# Nanobody mutations against ClpB

The target was the ATP-dependent Clp protease ATP-binding subunit ClpB from Bacillota.

Target sequence: MKLFRIQSKEEKRLDEIIGRLQMNLSNNYKDSAQANLAELRETYDEMCSQGKLKEKPKTEYGLKLAVYAEKLKGYSHKDQKPYWH

Starting nanobody, numbered sequentially along the chain: EVQLVESGGGLVQPGGSLRLSCAASGFTFSRYFDSWVRQAPGKGLEWVATILSHVGSTYYVDSVKGRFTISRDNAKKSLYLQMNSLRAEDTAVYYCARDSGDDIESFYNLNLKHRGQGTLVTVSS

Folding the sequences together gives this model.
């Protein structure tokens, strides 16, 4: 019984996108992962503009979005620091 | 293996300031992000702040925004938390934590095998 874990439909939608992003990252499918990140950013921004995310999930998903953006930037050839050479 | 040493805690009055430090030995900081977390007496762990490794963007729990500043010195392999305008509810043991590389859910669960003993901050009149 999970009395303390009621996710909103918005949170479930964001988590579905994140799940696809994680799968594509684990398989090294960079283009698909970038597409998932773009979808996540667009969906998150739309929800924020419509006031559909409460303060805590807004902060949590905003951080998740930023961390995934950092990870995908690390795979980019434009970011050629210690990871790449 | 990896050692993280937190320091800078102490007893301070409300409204006061402290600067916490976290020194890493034996390796560089994490690939993507580093965080501060805290544990108040009798409570679970709470995420406080994160700094991203490349762009240096910072993120904070709402209760500390405008009062706390996370920063990083990669050359010294050190992470800092400047805490201003301290309140009684900031009383906690503070830990630094690094990205485990698994997924971002782990910073809420904290991969605690990669943290030090913590540093106690007590805010009391």

All structures and binding outcomes here were computational predictions, and none was measured.

## Trial 1

The starting binder, the first reference, had no reliable pose from which to read contacts. The mutations were valine 55 to lysine in CDR2 and glutamate 105 to glutamine in CDR3. The variant ranked about the same, still lacked a dependable pose, and was dropped.

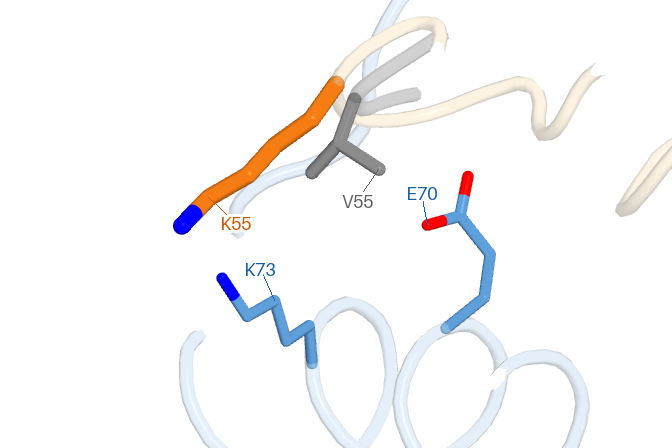
Valine 55 to lysine near target Glu70 and Lys73, with the old side chain gray, the new one orange and target residues blue. Dashes in these pictures mark polar contacts in a single prediction; the text follows the consensus of the predictions, so the two can differ.

## Trial 2

The binder next took valine 55 to tyrosine alone. Its rank was essentially unchanged. The aromatic ring left the pose unresolved, and the reference stayed.

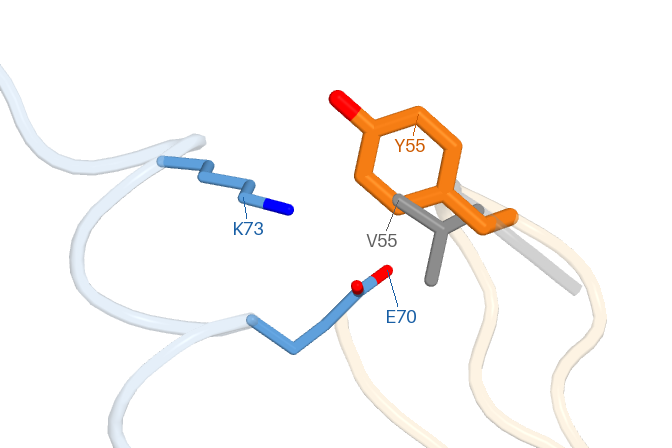
Valine 55 to tyrosine, with target Glu70 and Lys73.

## Trial 3

Two CDR2 residues without assignable contacts were mutated: histidine 54 to leucine and tyrosine 59 to tryptophan. The pair ranked higher and became the reference. In the now credible pose, Leu54 lay against target Glu70 and made a backbone hydrogen bond to it, while Trp59 covered target Gly62, Leu63 and Ala66. Small glycine and alanine probably left room for a broad ring on the helix, though neither mutation was tested alone.

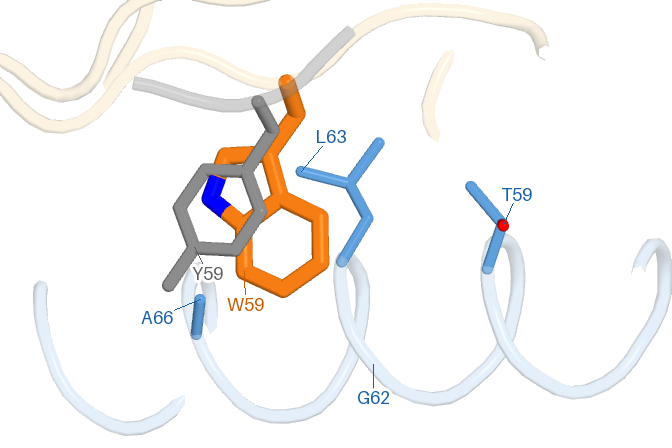
Tyrosine 59 to tryptophan, with target Thr59, Gly62, Leu63 and Ala66.

## Trial 4

Phenylalanine 33 to isoleucine in CDR1 was combined with tryptophan 59 to tyrosine. Phe33 had touched target Val67, and Trp59 the patch around target Leu63. This variant ranked lower and was discarded. No reliable pose remained, suggesting that one or both large rings helped seat the binder.

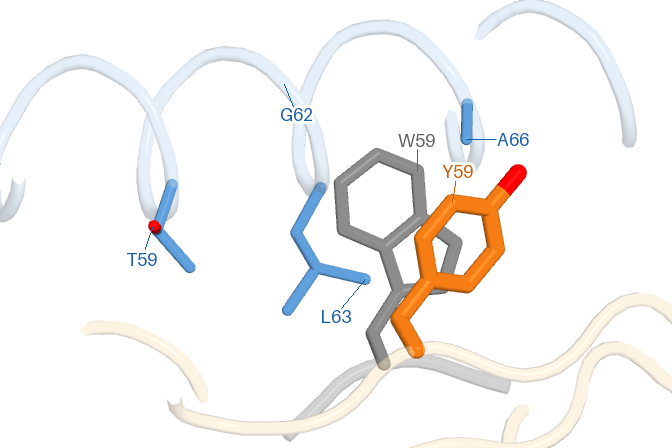
Tryptophan 59 to tyrosine, with target Thr59, Gly62, Leu63 and Ala66.

## Trial 5

The mutations were valine 55 to serine and, in CDR3, glycine 101 to leucine. Val55 had made a backbone hydrogen bond to target Glu70; Gly101 had no lasting contact. The design ranked higher, and both were carried forward.

Ser55 kept the backbone bond and added another hydrogen bond to Glu70. Leu101 rested on target Glu70 and Lys71, with a backbone bond to the latter. Binder Arg31 also bonded to the Lys71 backbone, while binder Tyr32 lost contact with both residues. The small hydroxyl, the added packing or both could explain the gain.

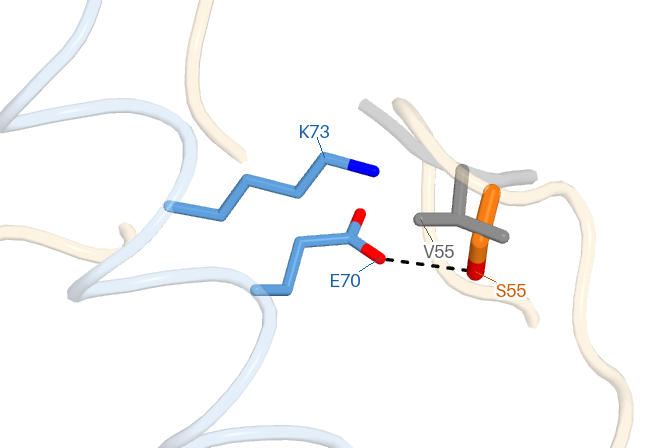
Valine 55 to serine, with target Glu70 and Lys73.

## Trial 6

Arginine 31 to histidine replaced the CDR1 residue bonded to the backbone of target Lys71. The result ranked level with the reference and was not kept. His31 only grazed target Gly74. The pose shifted and lost three hydrogen bonds elsewhere, perhaps offset by new CDR3 packing and a salt bridge from binder Glu105 to target Lys64.

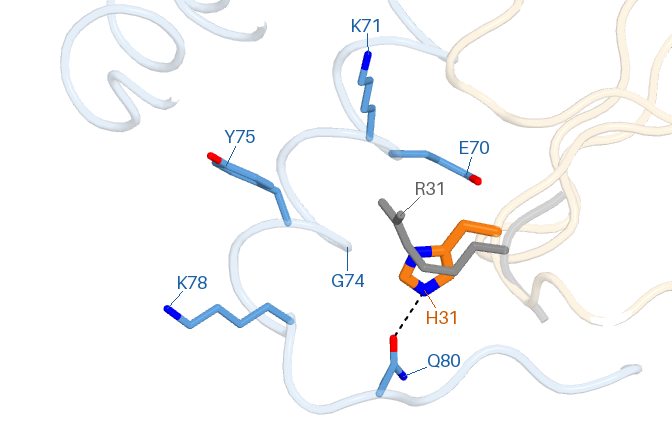
Arginine 31 to histidine, with target Glu70, Lys71 and Gly74.

## Trial 7

Phenylalanine 33 to tyrosine added a hydroxyl to the ring resting on target Val67. It ranked lower, so Phe33 stayed. Tyr33 held no steady contact, and hydrogen bonds from binder Asp62 to target Thr59 and binder Leu101 to target Lys71 disappeared. The polar group probably fitted poorly beside the nonpolar valine.

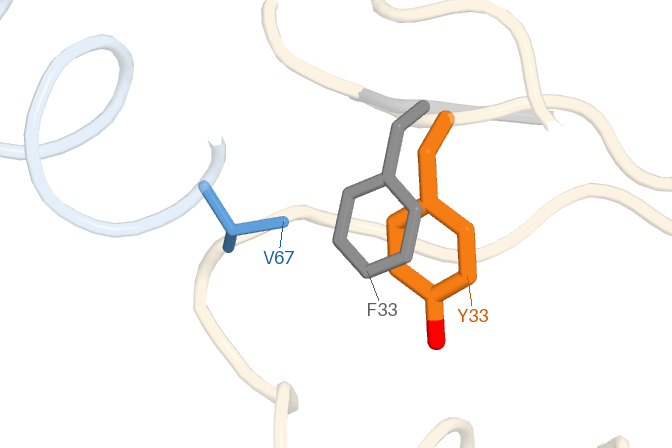
Phenylalanine 33 to tyrosine, with target Val67.

## Trial 8

Tryptophan 59 to glutamine changed the residue covering target Gly62, Leu63 and Ala66. The mutant ranked lower and was dropped. Gln59 reached only Leu63 and Ala66, and binder Asp62 lost its hydrogen bond to target Thr59. This isolated the value of Trp59, whose wide ring likely covered the patch better than a slim polar chain.

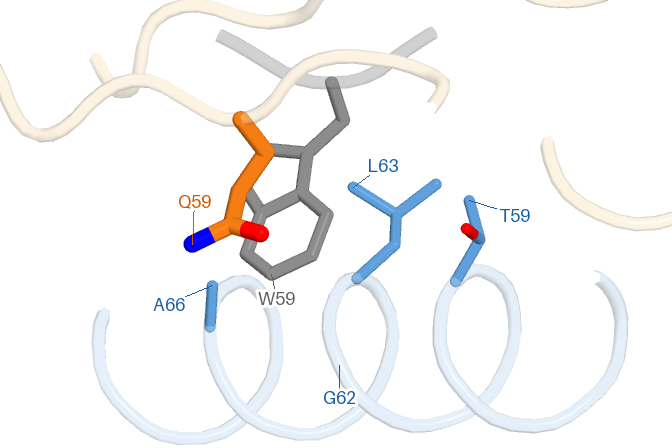
Tryptophan 59 to glutamine, with target Thr59, Gly62, Leu63 and Ala66.

## Trial 9

Arginine 31 to phenylalanine came with leucine 54 to glutamate. The old residues had engaged target Lys71 and Glu70, respectively. The ranking hardly moved, and the reference was retained. Phe31 brushed target Lys81, while Glu54 kept the backbone bond and packing with Glu70 despite their like charges. The shifted pose lost the same three hydrogen bonds as in trial 6, possibly balanced by binder Glu105 engaging target Lys64 and Tyr68.

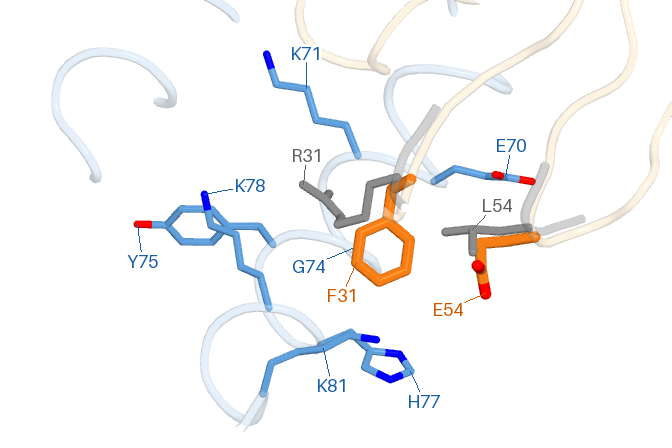
Arginine 31 to phenylalanine and leucine 54 to glutamate, with target Glu70, Lys71 and Lys81.

## Trial 10

Serine 55 to histidine was paired with tyrosine 108 to valine in CDR3. Ser55 had hydrogen-bonded to target Glu70, and Tyr108 had lain against target Lys64 and Tyr68. Ranking lower, the pair was set aside. His55 made no lasting contact, and Val108 reached only Lys64. Extra bulk at 55 or shorter reach at 108 may have been responsible.

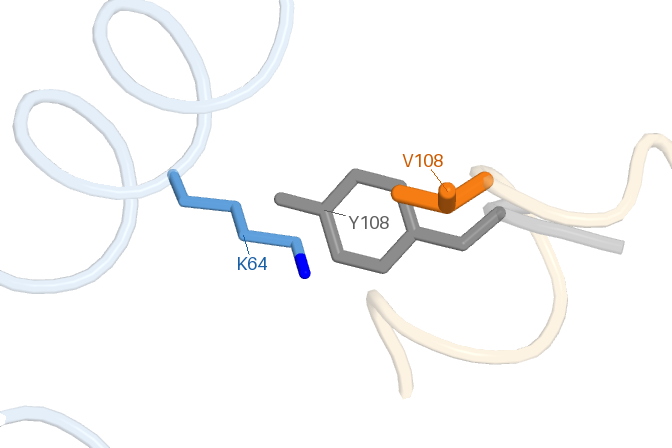
Tyrosine 108 to valine beside target Lys64, with the old binder overlaid on the new pose.

## Trial 11

Tyrosine 108 to phenylalanine removed the hydroxyl from the ring contacting target Lys64 and Tyr68. This design ranked higher and became the reference. Phe108 kept both contacts and added target Val67. A wholly nonpolar ring probably settled more easily against this hydrophobic part of the helix.

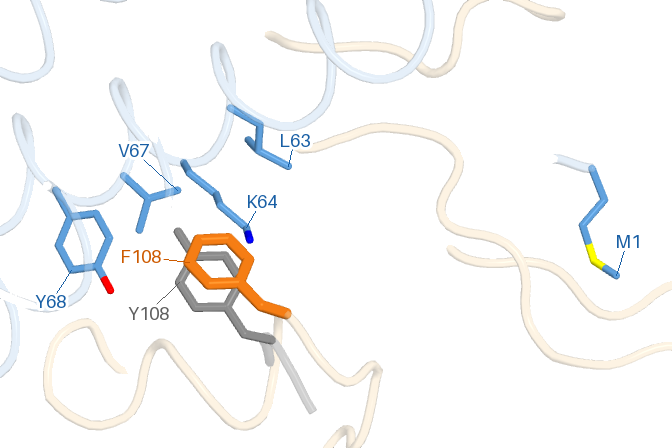
Tyrosine 108 to phenylalanine, with target Lys64, Val67 and Tyr68.

## Trial 12

CDR2 took threonine 50 to leucine and leucine 54 to isoleucine. Thr50 had touched target Leu63, and Leu54 target Glu70. The combination ranked lower and was not adopted. Both positions kept their contacts, Ile54 added target Lys73, and binder Leu52 reached target Val67, but binder Phe107 lost Leu63. The larger Leu50 may have crowded it out, although that mutation was not isolated.

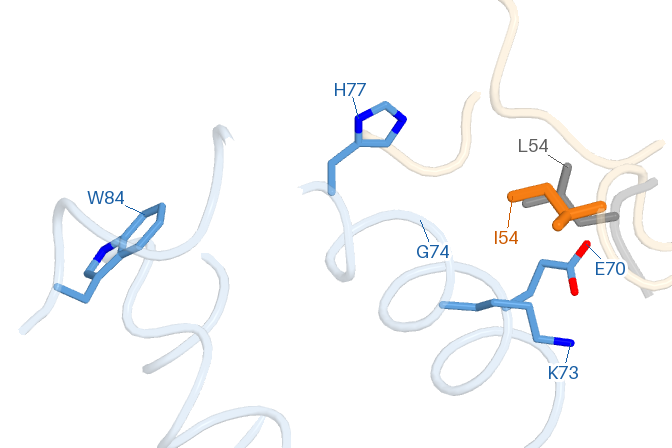
Leucine 54 to isoleucine, with target Glu70 and Lys73.

## Trial 13

Serine 53 to tyrosine accompanied leucine 54 to valine in CDR2. Ser53 had only skimmed target Glu70, which Leu54 held through packing and a backbone bond. The variant ranked higher and took over as the reference.

Tyr53 and Val54 both made backbone hydrogen bonds to Glu70. Val54 also lay against Glu70 and target Lys73, and binder Leu52 gained target Val67. The added packing had also appeared in trial 12, so a loop better placed for backbone bonding was a plausible explanation, with neither mutation separately credited.

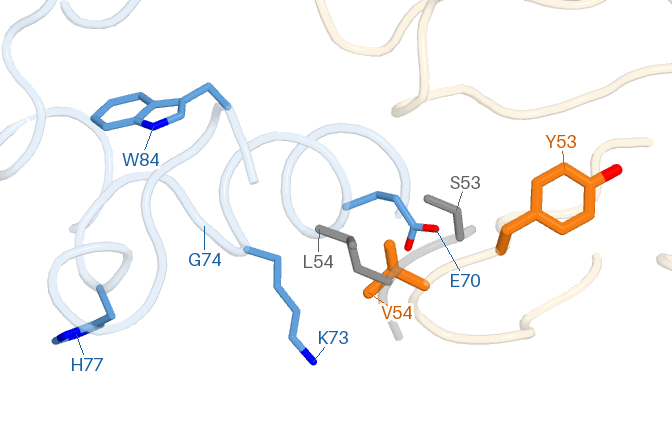
Serine 53 to tyrosine and leucine 54 to valine, with target Glu70 and Lys73.

## Trial 14

Leucine 52 to histidine altered a CDR2 residue spanning target Ala66, Val67 and Glu70. It ranked far lower, and Leu52 was retained. His52 touched only Glu70, and the pose moved, breaking the backbone bonds from binder Tyr53 and Val54. A new salt bridge from binder Asp102 to target Lys71 did not compensate. The polar, rigid ring apparently could not seat the loop as leucine had.

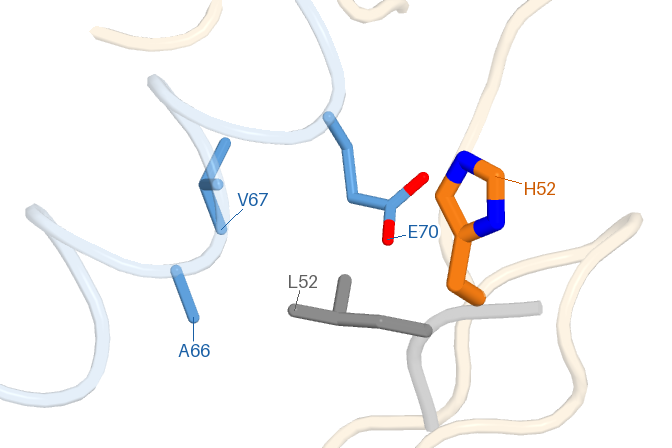
Leucine 52 to histidine, with target Ala66, Val67 and Glu70.

## Trial 15

CDR3 received phenylalanine 108 to glutamine and leucine 110 to tryptophan. Phe108 had contacted target Lys64, Val67 and Tyr68; Leu110 had no stable partner. The design ranked lower and was dropped. In a shifted pose, Gln108 scarcely reached target Gln22, Trp110 met target Leu63, and binder Tyr53 lost its backbone bond. Losing the ring at 108 may have outweighed the new packing.

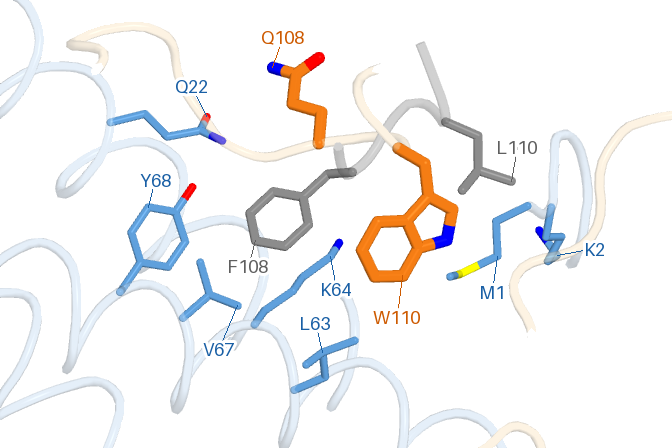
Phenylalanine 108 to glutamine and leucine 110 to tryptophan, with target Gln22, Leu63, Lys64, Val67 and Tyr68.

## Trial 16

Arginine 31 to phenylalanine was combined with leucine 52 to phenylalanine. Arg31 had bonded to the backbone of target Glu70 and Lys71 and touched Lys71 and Tyr83; Leu52 had spanned target Ala66, Val67 and Glu70. The pair ranked far lower and was rejected.

Phe31 rested on target Gly74. Phe52 kept leucine's partners, yet binder Tyr53 and Val54 lost their bonds to Glu70. Because Phe31 had been tolerated in trial 9, albeit in another background, bulk at 52 was the likelier cause.

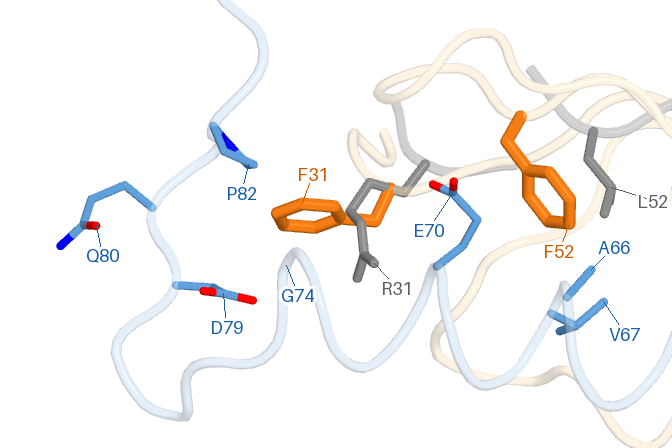
Arginine 31 to phenylalanine and leucine 52 to phenylalanine, with target Ala66, Val67, Glu70 and Gly74.

## Trial 17

The CDR2 mutations were tyrosine 53 to phenylalanine and serine 57 to threonine. Tyr53 had made a backbone bond to target Glu70, and Ser57 had lightly touched target Ala66. The variant ranked lower, leaving the reference in place. Phe53 only grazed Glu70, Thr57 had no steady contact, and binder Leu52 lost target Val67. The contacts did not explain how such small changes disrupted a backbone bond.

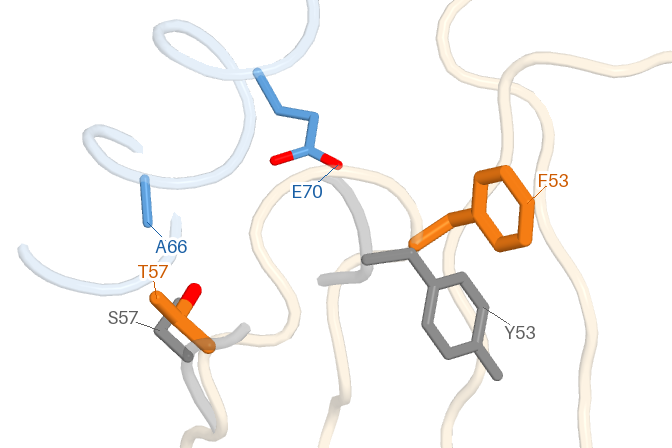
Tyrosine 53 to phenylalanine and serine 57 to threonine, with target Ala66 and Glu70.

## Final design and what the predictions favored

The design from trial 13 was the best overall, ranking far higher than the start with a confidently predicted interface. It carried Tyr53, Val54, Ser55, Trp59, Leu101 and Phe108.

Final sequence: EVQLVESGGGLVQPGGSLRLSCAASGFTFSRYFDSWVRQAPGKGLEWVATILYVSGSTWYVDSVKGRFTISRDNAKKSLYLQMNSLRAEDTAVYYCARDSLDDIESFFNLNLKHRGQGTLVTVSS

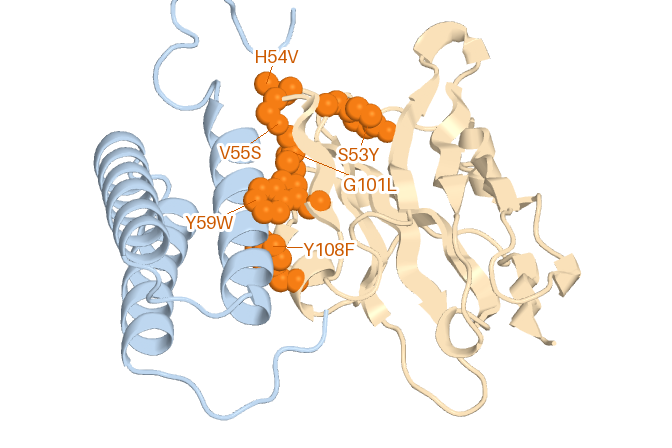
The final complex, with the target pale blue, the binder pale orange and side chains that differ from the start as orange spheres.

The predictions favored nonpolar cover over the target helix from Gly62 to Tyr68: a broad tryptophan at binder position 59, phenylalanines at 33 and 108, and leucine at 52. Binder Trp47, Thr50, Ile104 and Phe107 completed this surface, with framework Asp62 and Lys65 hydrogen-bonding to target Thr59.

They also favored backbone bonds from binder residues 53 to 55 to target Glu70, with tyrosine at 53, valine at 54 and a small hydroxyl at 55, plus binder Leu101 against target Lys71. These preferences rested on paired mutations. Binder positions 31 and 54 appeared more tolerant than most.

The changes to avoid were rings at 52, ring hydroxyls at 33 or 108, smaller residues at 59 and, less certainly, smaller residues at 108 or extra bulk at 50 or 55.